# Sidechain by sidechain: a minibinder for a DUF86 protein

The target is a DUF86 domain-containing protein from Aurantimicrobium.

Target sequence: MSRTDEELVRDALNHLEMLKYHLTKGPFEDPTVSDAVNMRLAAALETISQTSTVLRDTYFSDDWRHMKSMRNRISHGYSLLDLELVQGTIAEDVPHFELQLRKALRELST

Starting minibinder sequence: NKEIKEIAKILYREVRAELMIIGDQMDQLMRRGLDGGEEYRILKEKYAKLKVLFRKYKAIADAQ

All structures and outcomes described here come from computation, and none has been measured in the lab.

## 1. What does isoleucine in place of Lys9 do?

Lys9, on the binder's first helix, only grazes the target's Glu92 in the starting sequence, which is our first working design.

Prediction: Binding is essentially unchanged. Ile9 makes no lasting contact with the target, and the lysine probably contributes too little here to be missed. The working design keeps Lys9.

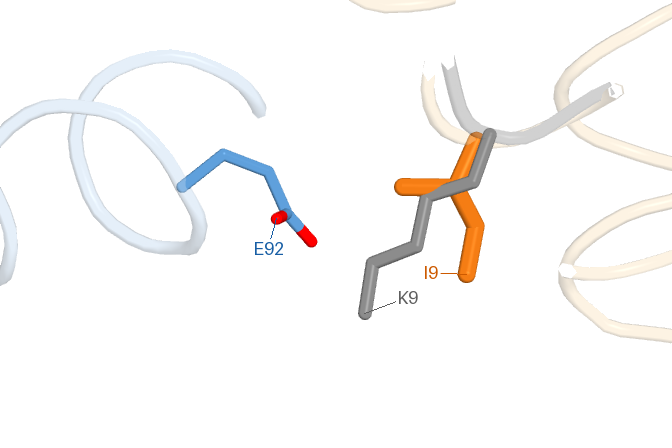
Isoleucine in place of Lys9 near target Glu92, with the old side chain in gray, the new one in orange and target residues in blue. These views use one predicted model apiece and draw its polar contacts as dashes; the text goes by what most predictions agree on, which may be fewer bonds.

## 2. How does glutamate in place of Asp27 fare?

Farther along the first helix, Asp27 forms a salt bridge with the target's Arg73. Glutamate has the same charge and one more methylene group.

Prediction: The substitution is predicted to impair binding. The variant cannot be placed reliably on the target, so its contacts are unknown. One possibility is that the pairing with Arg73 depends on aspartate's shorter reach as well as its charge. Asp27 stays.

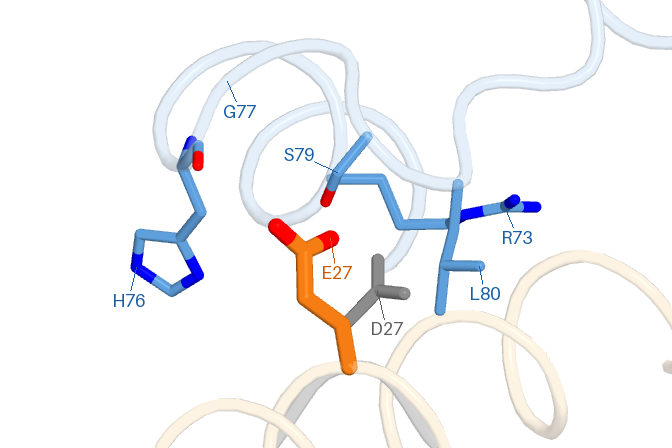
Glutamate in place of Asp27, with target Arg73, His76, Gly77, Ser79 and Leu80.

## 3. What happens with isoleucine in place of Leu19?

Leu19, midway along the first helix, rests against the target's Leu85.

Prediction: Predicted binding is about the same. Ile19 also meets Leu85, suggesting that either hydrophobic shape serves. Elsewhere, binder Lys51 loses its salt bridge to target Glu84 at no apparent cost. The working design retains leucine.

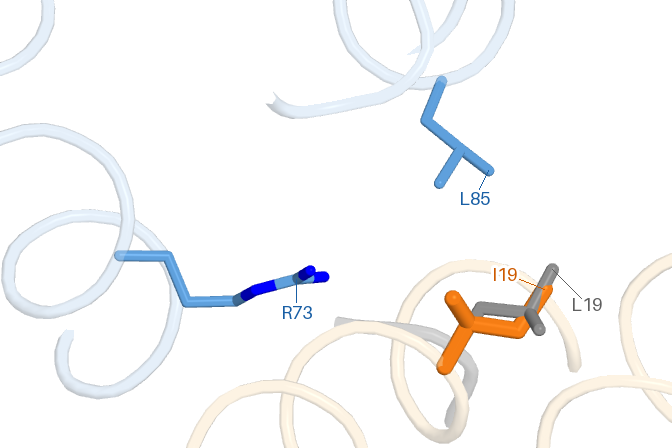
Isoleucine in place of Leu19, shown with target Arg73 and Leu85.

## 4. Does leucine in place of Arg13 matter?

Arg13 reaches from the first helix to form a salt bridge with the target's Glu92.

Prediction: The variant is expected to bind about as well as the working design. Leu13 lies against Glu92, and binder Arg16 gains a hydrogen bond to the backbone of target Gly88. These contacts may offset the missing salt bridge, or the bridge may be worth little. The substitution is not carried forward.

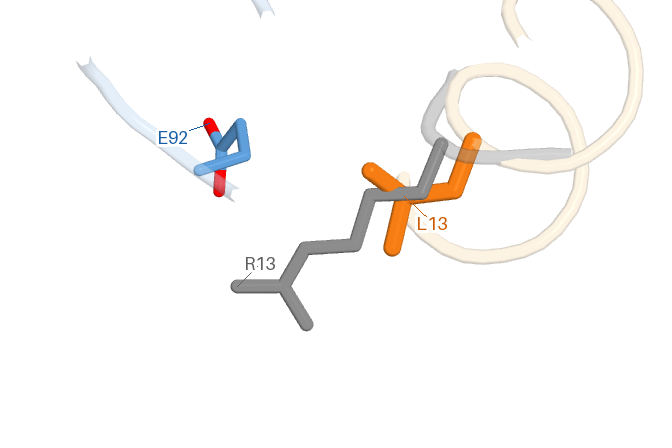
Leucine in place of Arg13, beside target Glu92.

## 5. What about tryptophan in place of Met30?

Met30, near the end of the first helix, makes a nonpolar contact with the target's Leu80.

Prediction: There is no clear change in predicted binding. Trp30 leans on target Tyr78 instead, apparently trading one contact for another of similar value. Methionine remains in the working design.

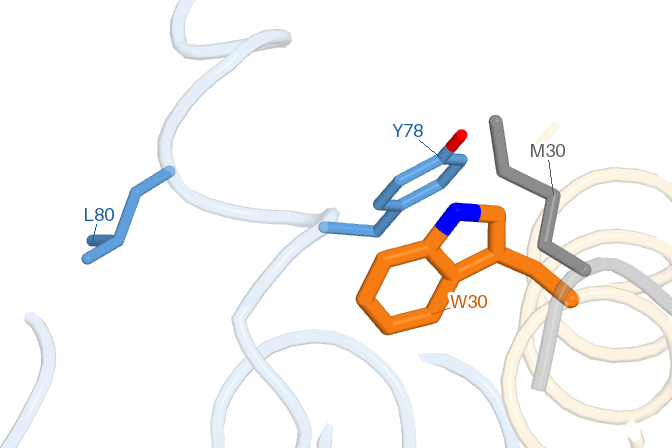
Tryptophan in place of Met30, with target Tyr78 and Leu80.

## 6. What is the effect of valine in place of Asp24?

Asp24, on the first helix, nestles against the target's Ser69, Asn72 and Arg73, and hydrogen-bonds to the first two.

Prediction: Predicted binding is sharply reduced, and no trustworthy bound arrangement emerges. Valine's side chain cannot accept hydrogen bonds, so the likely problem is a greasy group facing polar target residues that have lost their partner. Asp24 is retained.

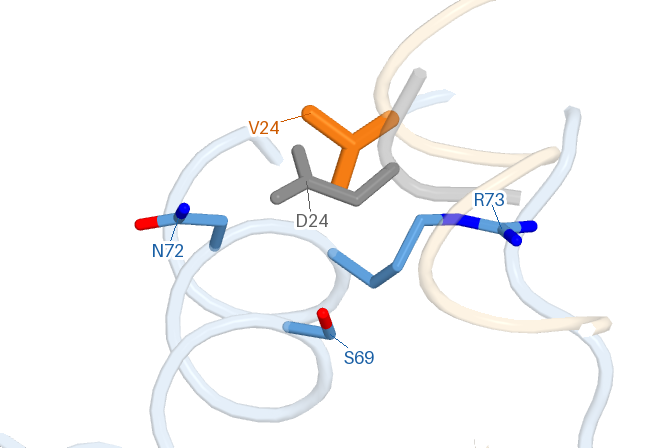
Valine in place of Asp24, with target Ser69, Asn72 and Arg73.

## 7. How does threonine in place of Arg31 compare?

Arg31 sits at the far end of the first helix, alongside the target's His76.

Prediction: Modelled binding holds steady. The shorter Thr31 hardly reaches His76, which suggests that this peripheral contact adds little. The working design still carries Arg31.

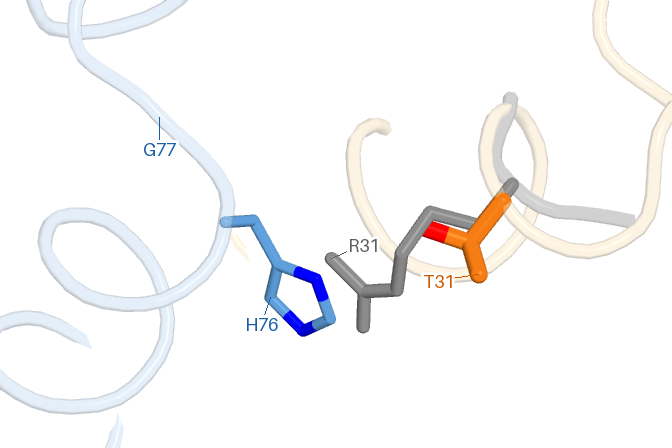
Threonine in place of Arg31, near target His76 and Gly77.

## 8. What does isoleucine in place of Met20 do?

From the middle of the first helix, Met20 touches two hydrophobic target residues, Met70 and Leu85.

Prediction: This substitution is predicted to improve binding greatly. Ile20 keeps both contacts and adds target His66 and Ser69. Isoleucine is branched near the backbone and less flexible than methionine, so it plausibly fills this spot more snugly and gives up less freedom on binding. The variant becomes the working design.

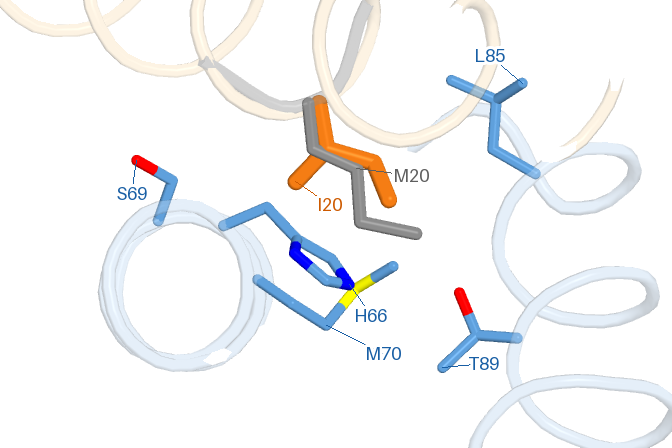
Isoleucine in place of Met20, among target His66, Ser69, Met70, Leu85 and Thr89.

## 9. With Ile20 present, what does isoleucine in place of Lys9 do?

In the updated working design, Lys9 on the first helix still only brushes the target's Glu92.

Prediction: Once again, predicted binding is effectively unchanged. Ile9 finds no consistent partner, so there seems to be no hydrophobic surface within its reach. Lys9 stays.

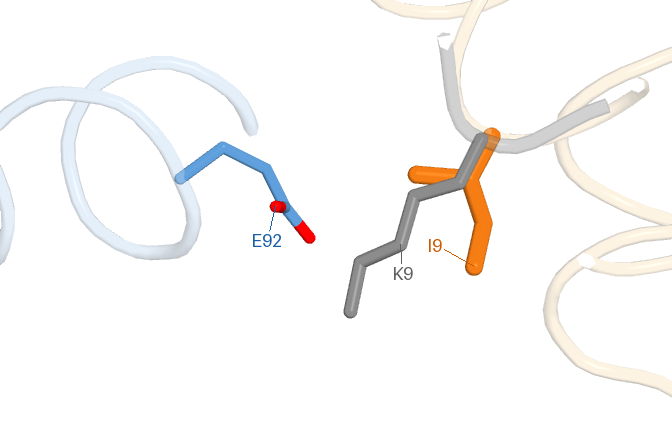
Isoleucine in place of Lys9, shown with target Glu92.

## 10. What happens with glutamate in place of Arg55?

Arg55, on the binder's second helix, forms a salt bridge with the target's Glu84. This substitution reverses its charge.

Prediction: Computed binding stays roughly level. Glu55 puts a negative charge close to Glu84, and binder Lys51 loses its own bridge to that residue. Binder Tyr47 also loses a hydrogen bond to target Asp82, and binder Ile20 its contact with target His66. In return, binder Arg16 hydrogen-bonds to the target's Gly88 backbone, and binder Asp24 meets target Arg73.

The contacts do not readily explain why so much disturbance is tolerated, although water may screen the charges. The working design keeps Arg55.

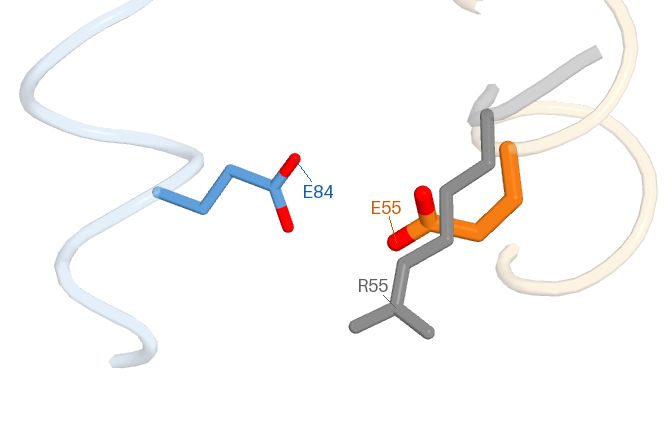
Glutamate in place of Arg55, next to target Glu84.

## 11. How does methionine in place of Arg16 fare?

Arg16, on the first helix, lies across the target's Leu85, Gly88 and Glu92 and forms a salt bridge with its Asp93.

Prediction: Predicted binding is reduced. Met16 touches target Gly88 and Thr89, but no longer Leu85 or Glu92, and has no charge to offer Asp93. Arginine probably suits the site because it combines a long stem for packing with a positive tip. It remains in place.

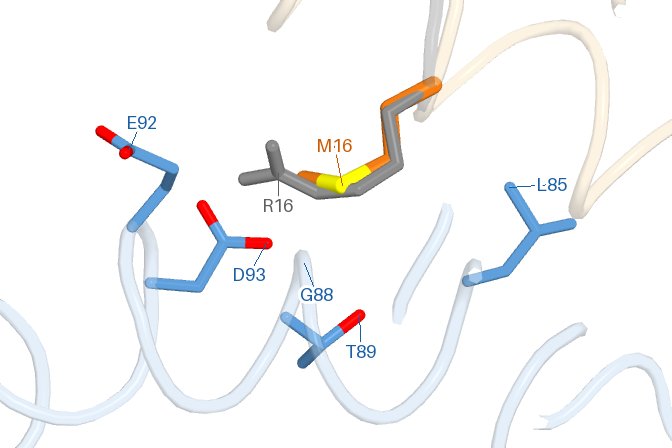
Methionine in place of Arg16, with target Leu85, Gly88, Thr89, Glu92 and Asp93.

## 12. What is the effect of aspartate in place of Phe54?

Phe54 extends from the second helix to press against the target's Glu84 and Leu85.

Prediction: Aspartate here is predicted to impair binding. Asp54 makes only glancing contact with Leu85. Losing the ring likely uncovers hydrophobic surface, and an extra acid near Glu84 may add to the cost, though this variant cannot separate the two effects. Phe54 is kept.

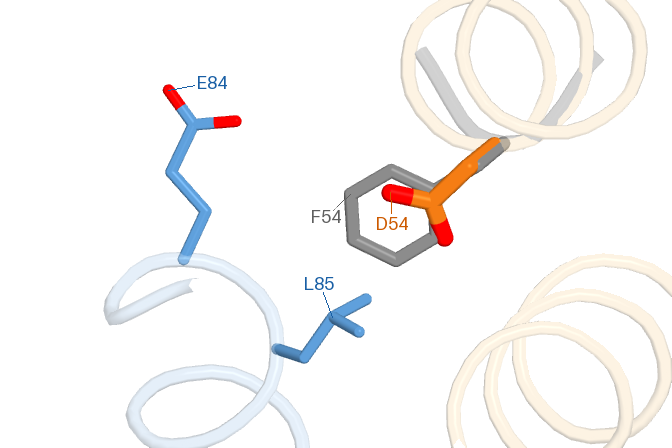
Aspartate in place of Phe54, with target Glu84 and Leu85.

## 13. What about histidine in place of Ala17?

The small methyl group of Ala17, on the first helix, touches the target's His66.

Prediction: Predicted binding is improved. His17 fits against target His66 and Asp93 and hydrogen-bonds to both, while binder Arg16 gains a hydrogen bond to target Thr89. Histidine can both donate and accept hydrogen bonds, which seems to suit this polar patch.

The gains apparently outweigh the losses: binder Arg13's salt bridge to target Glu92, binder Ile20's contact with target His66, and binder Tyr47's hydrogen bond to target Asp82. His17 joins Ile20 in the working design.

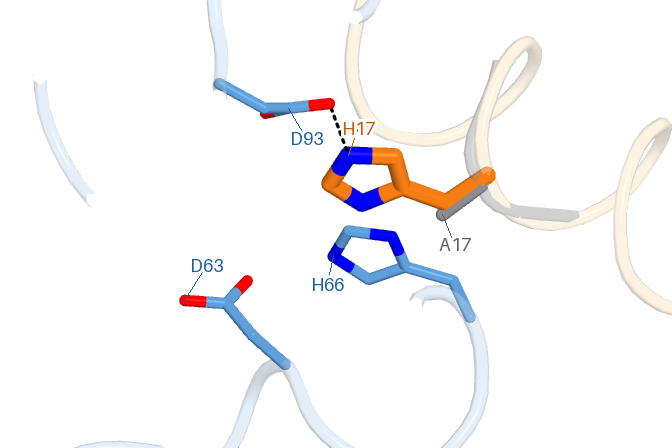
Histidine in place of Ala17, with target Asp63, His66 and Asp93.

## 14. Does asparagine in place of Arg13 matter?

With His17 one turn away on the first helix, Arg13 now forms its salt bridge with the target's Asp63.

Prediction: Asparagine is predicted to improve binding. Asn13 gives up that bridge and settles against target Glu92, while binder Lys9 now lies along Glu92 and forms a salt bridge with it. A small polar residue may leave room for the lysine to engage. Leucine also touches Glu92 in variant 4 without recruiting Lys9, which fits this reading, though the surrounding sequence differs. Asn13 is carried forward.

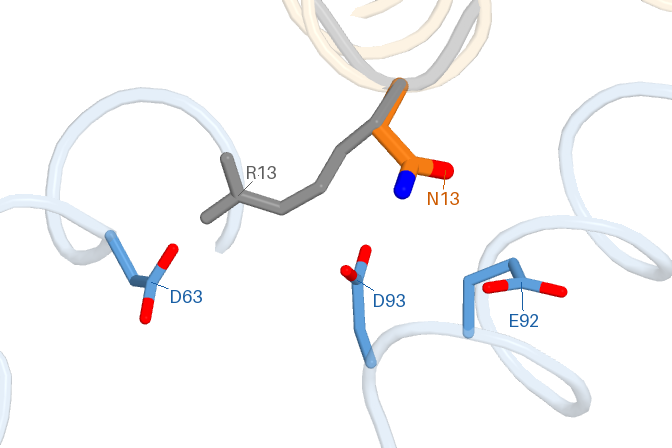
Asparagine in place of Arg13, with target Asp63, Glu92 and Asp93.

## 15. How does lysine in place of Arg55 compare?

On the second helix, Arg55 is still paired with the target's Glu84.

Prediction: The substitution leaves predicted binding much as it is. Lys55 forms the same salt bridge. Since glutamate is tolerated here too, the position probably has little influence whatever its charge. The working design retains arginine.

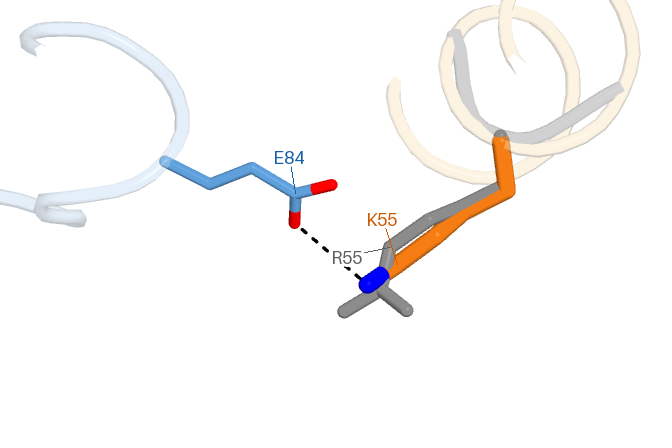
Lysine in place of Arg55, beside target Glu84.

## 16. What happens with tyrosine in place of Arg16?

Arg16 on the first helix now contacts the target's Leu85 and Gly88, hydrogen-bonds to its Thr89 and forms a salt bridge with its Asp93.

Prediction: Predicted binding is greatly reduced. Tyr16 nonetheless looks well connected, touching all of those target residues and hydrogen-bonding to Asp93 and the Gly88 backbone. Nearby, binder Tyr12 takes over from Lys9 in resting against target Glu92.

As with methionine, the salt bridge to Asp93 disappears, which points to a need for positive charge. The contacts alone do not explain why tyrosine costs so much more. Arg16 stays.

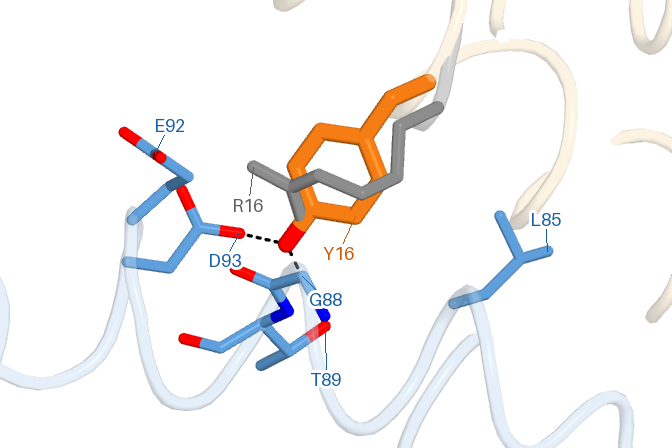
Tyrosine in place of Arg16, with target Leu85, Gly88, Thr89, Glu92 and Asp93.

## What does this target want from a binder?

The best design of the series is variant 14, with asparagine in place of Arg13, histidine in place of Ala17 and isoleucine in place of Met20. Its predicted binding is far better than that of the start, and its interface is modelled with confidence.

Final sequence: NKEIKEIAKILYNEVRHELIIIGDQMDQLMRRGLDGGEEYRILKEKYAKLKVLFRKYKAIADAQ

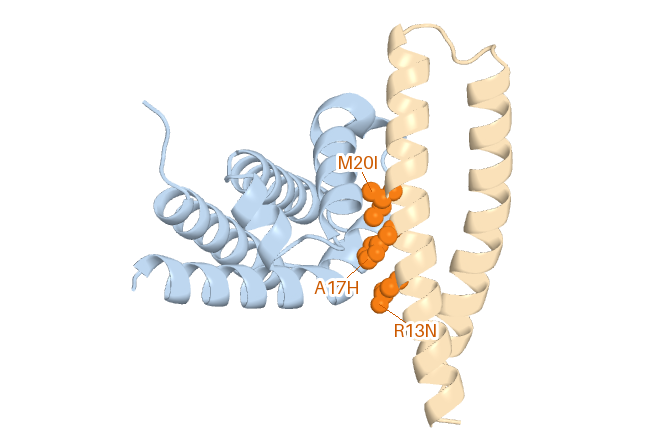
The whole final complex, with the target in pale blue, the binder in pale orange and the side chains that differ from the start as orange spheres.

The predictions favor an interface carried by the binder's first helix. At position 20, they prefer branched isoleucine to methionine against target Ser69, Met70 and Leu85. Leucine or isoleucine at binder position 19 and phenylalanine at 54, on the second helix, add hydrophobic cover for Leu85.

On either side of this patch, they favor closely matched polar groups. Arginine at 16 pairs with target Asp93, histidine at 17 links target His66 and Asp93, and asparagine at 13 appears to let binder Lys9 reach target Glu92. Farther along, aspartate at 24 hydrogen-bonds to target Ser69 and Asn72, and aspartate at 27 pairs with target Arg73.

Binder positions 30, 31 and 55 tolerate the substitutions tried. The changes to avoid, according to the predictions, are removing the charge at 16, putting a hydrophobic residue such as valine at 24, lengthening the acid at 27 and exchanging the aromatic ring at 54 for a small acid.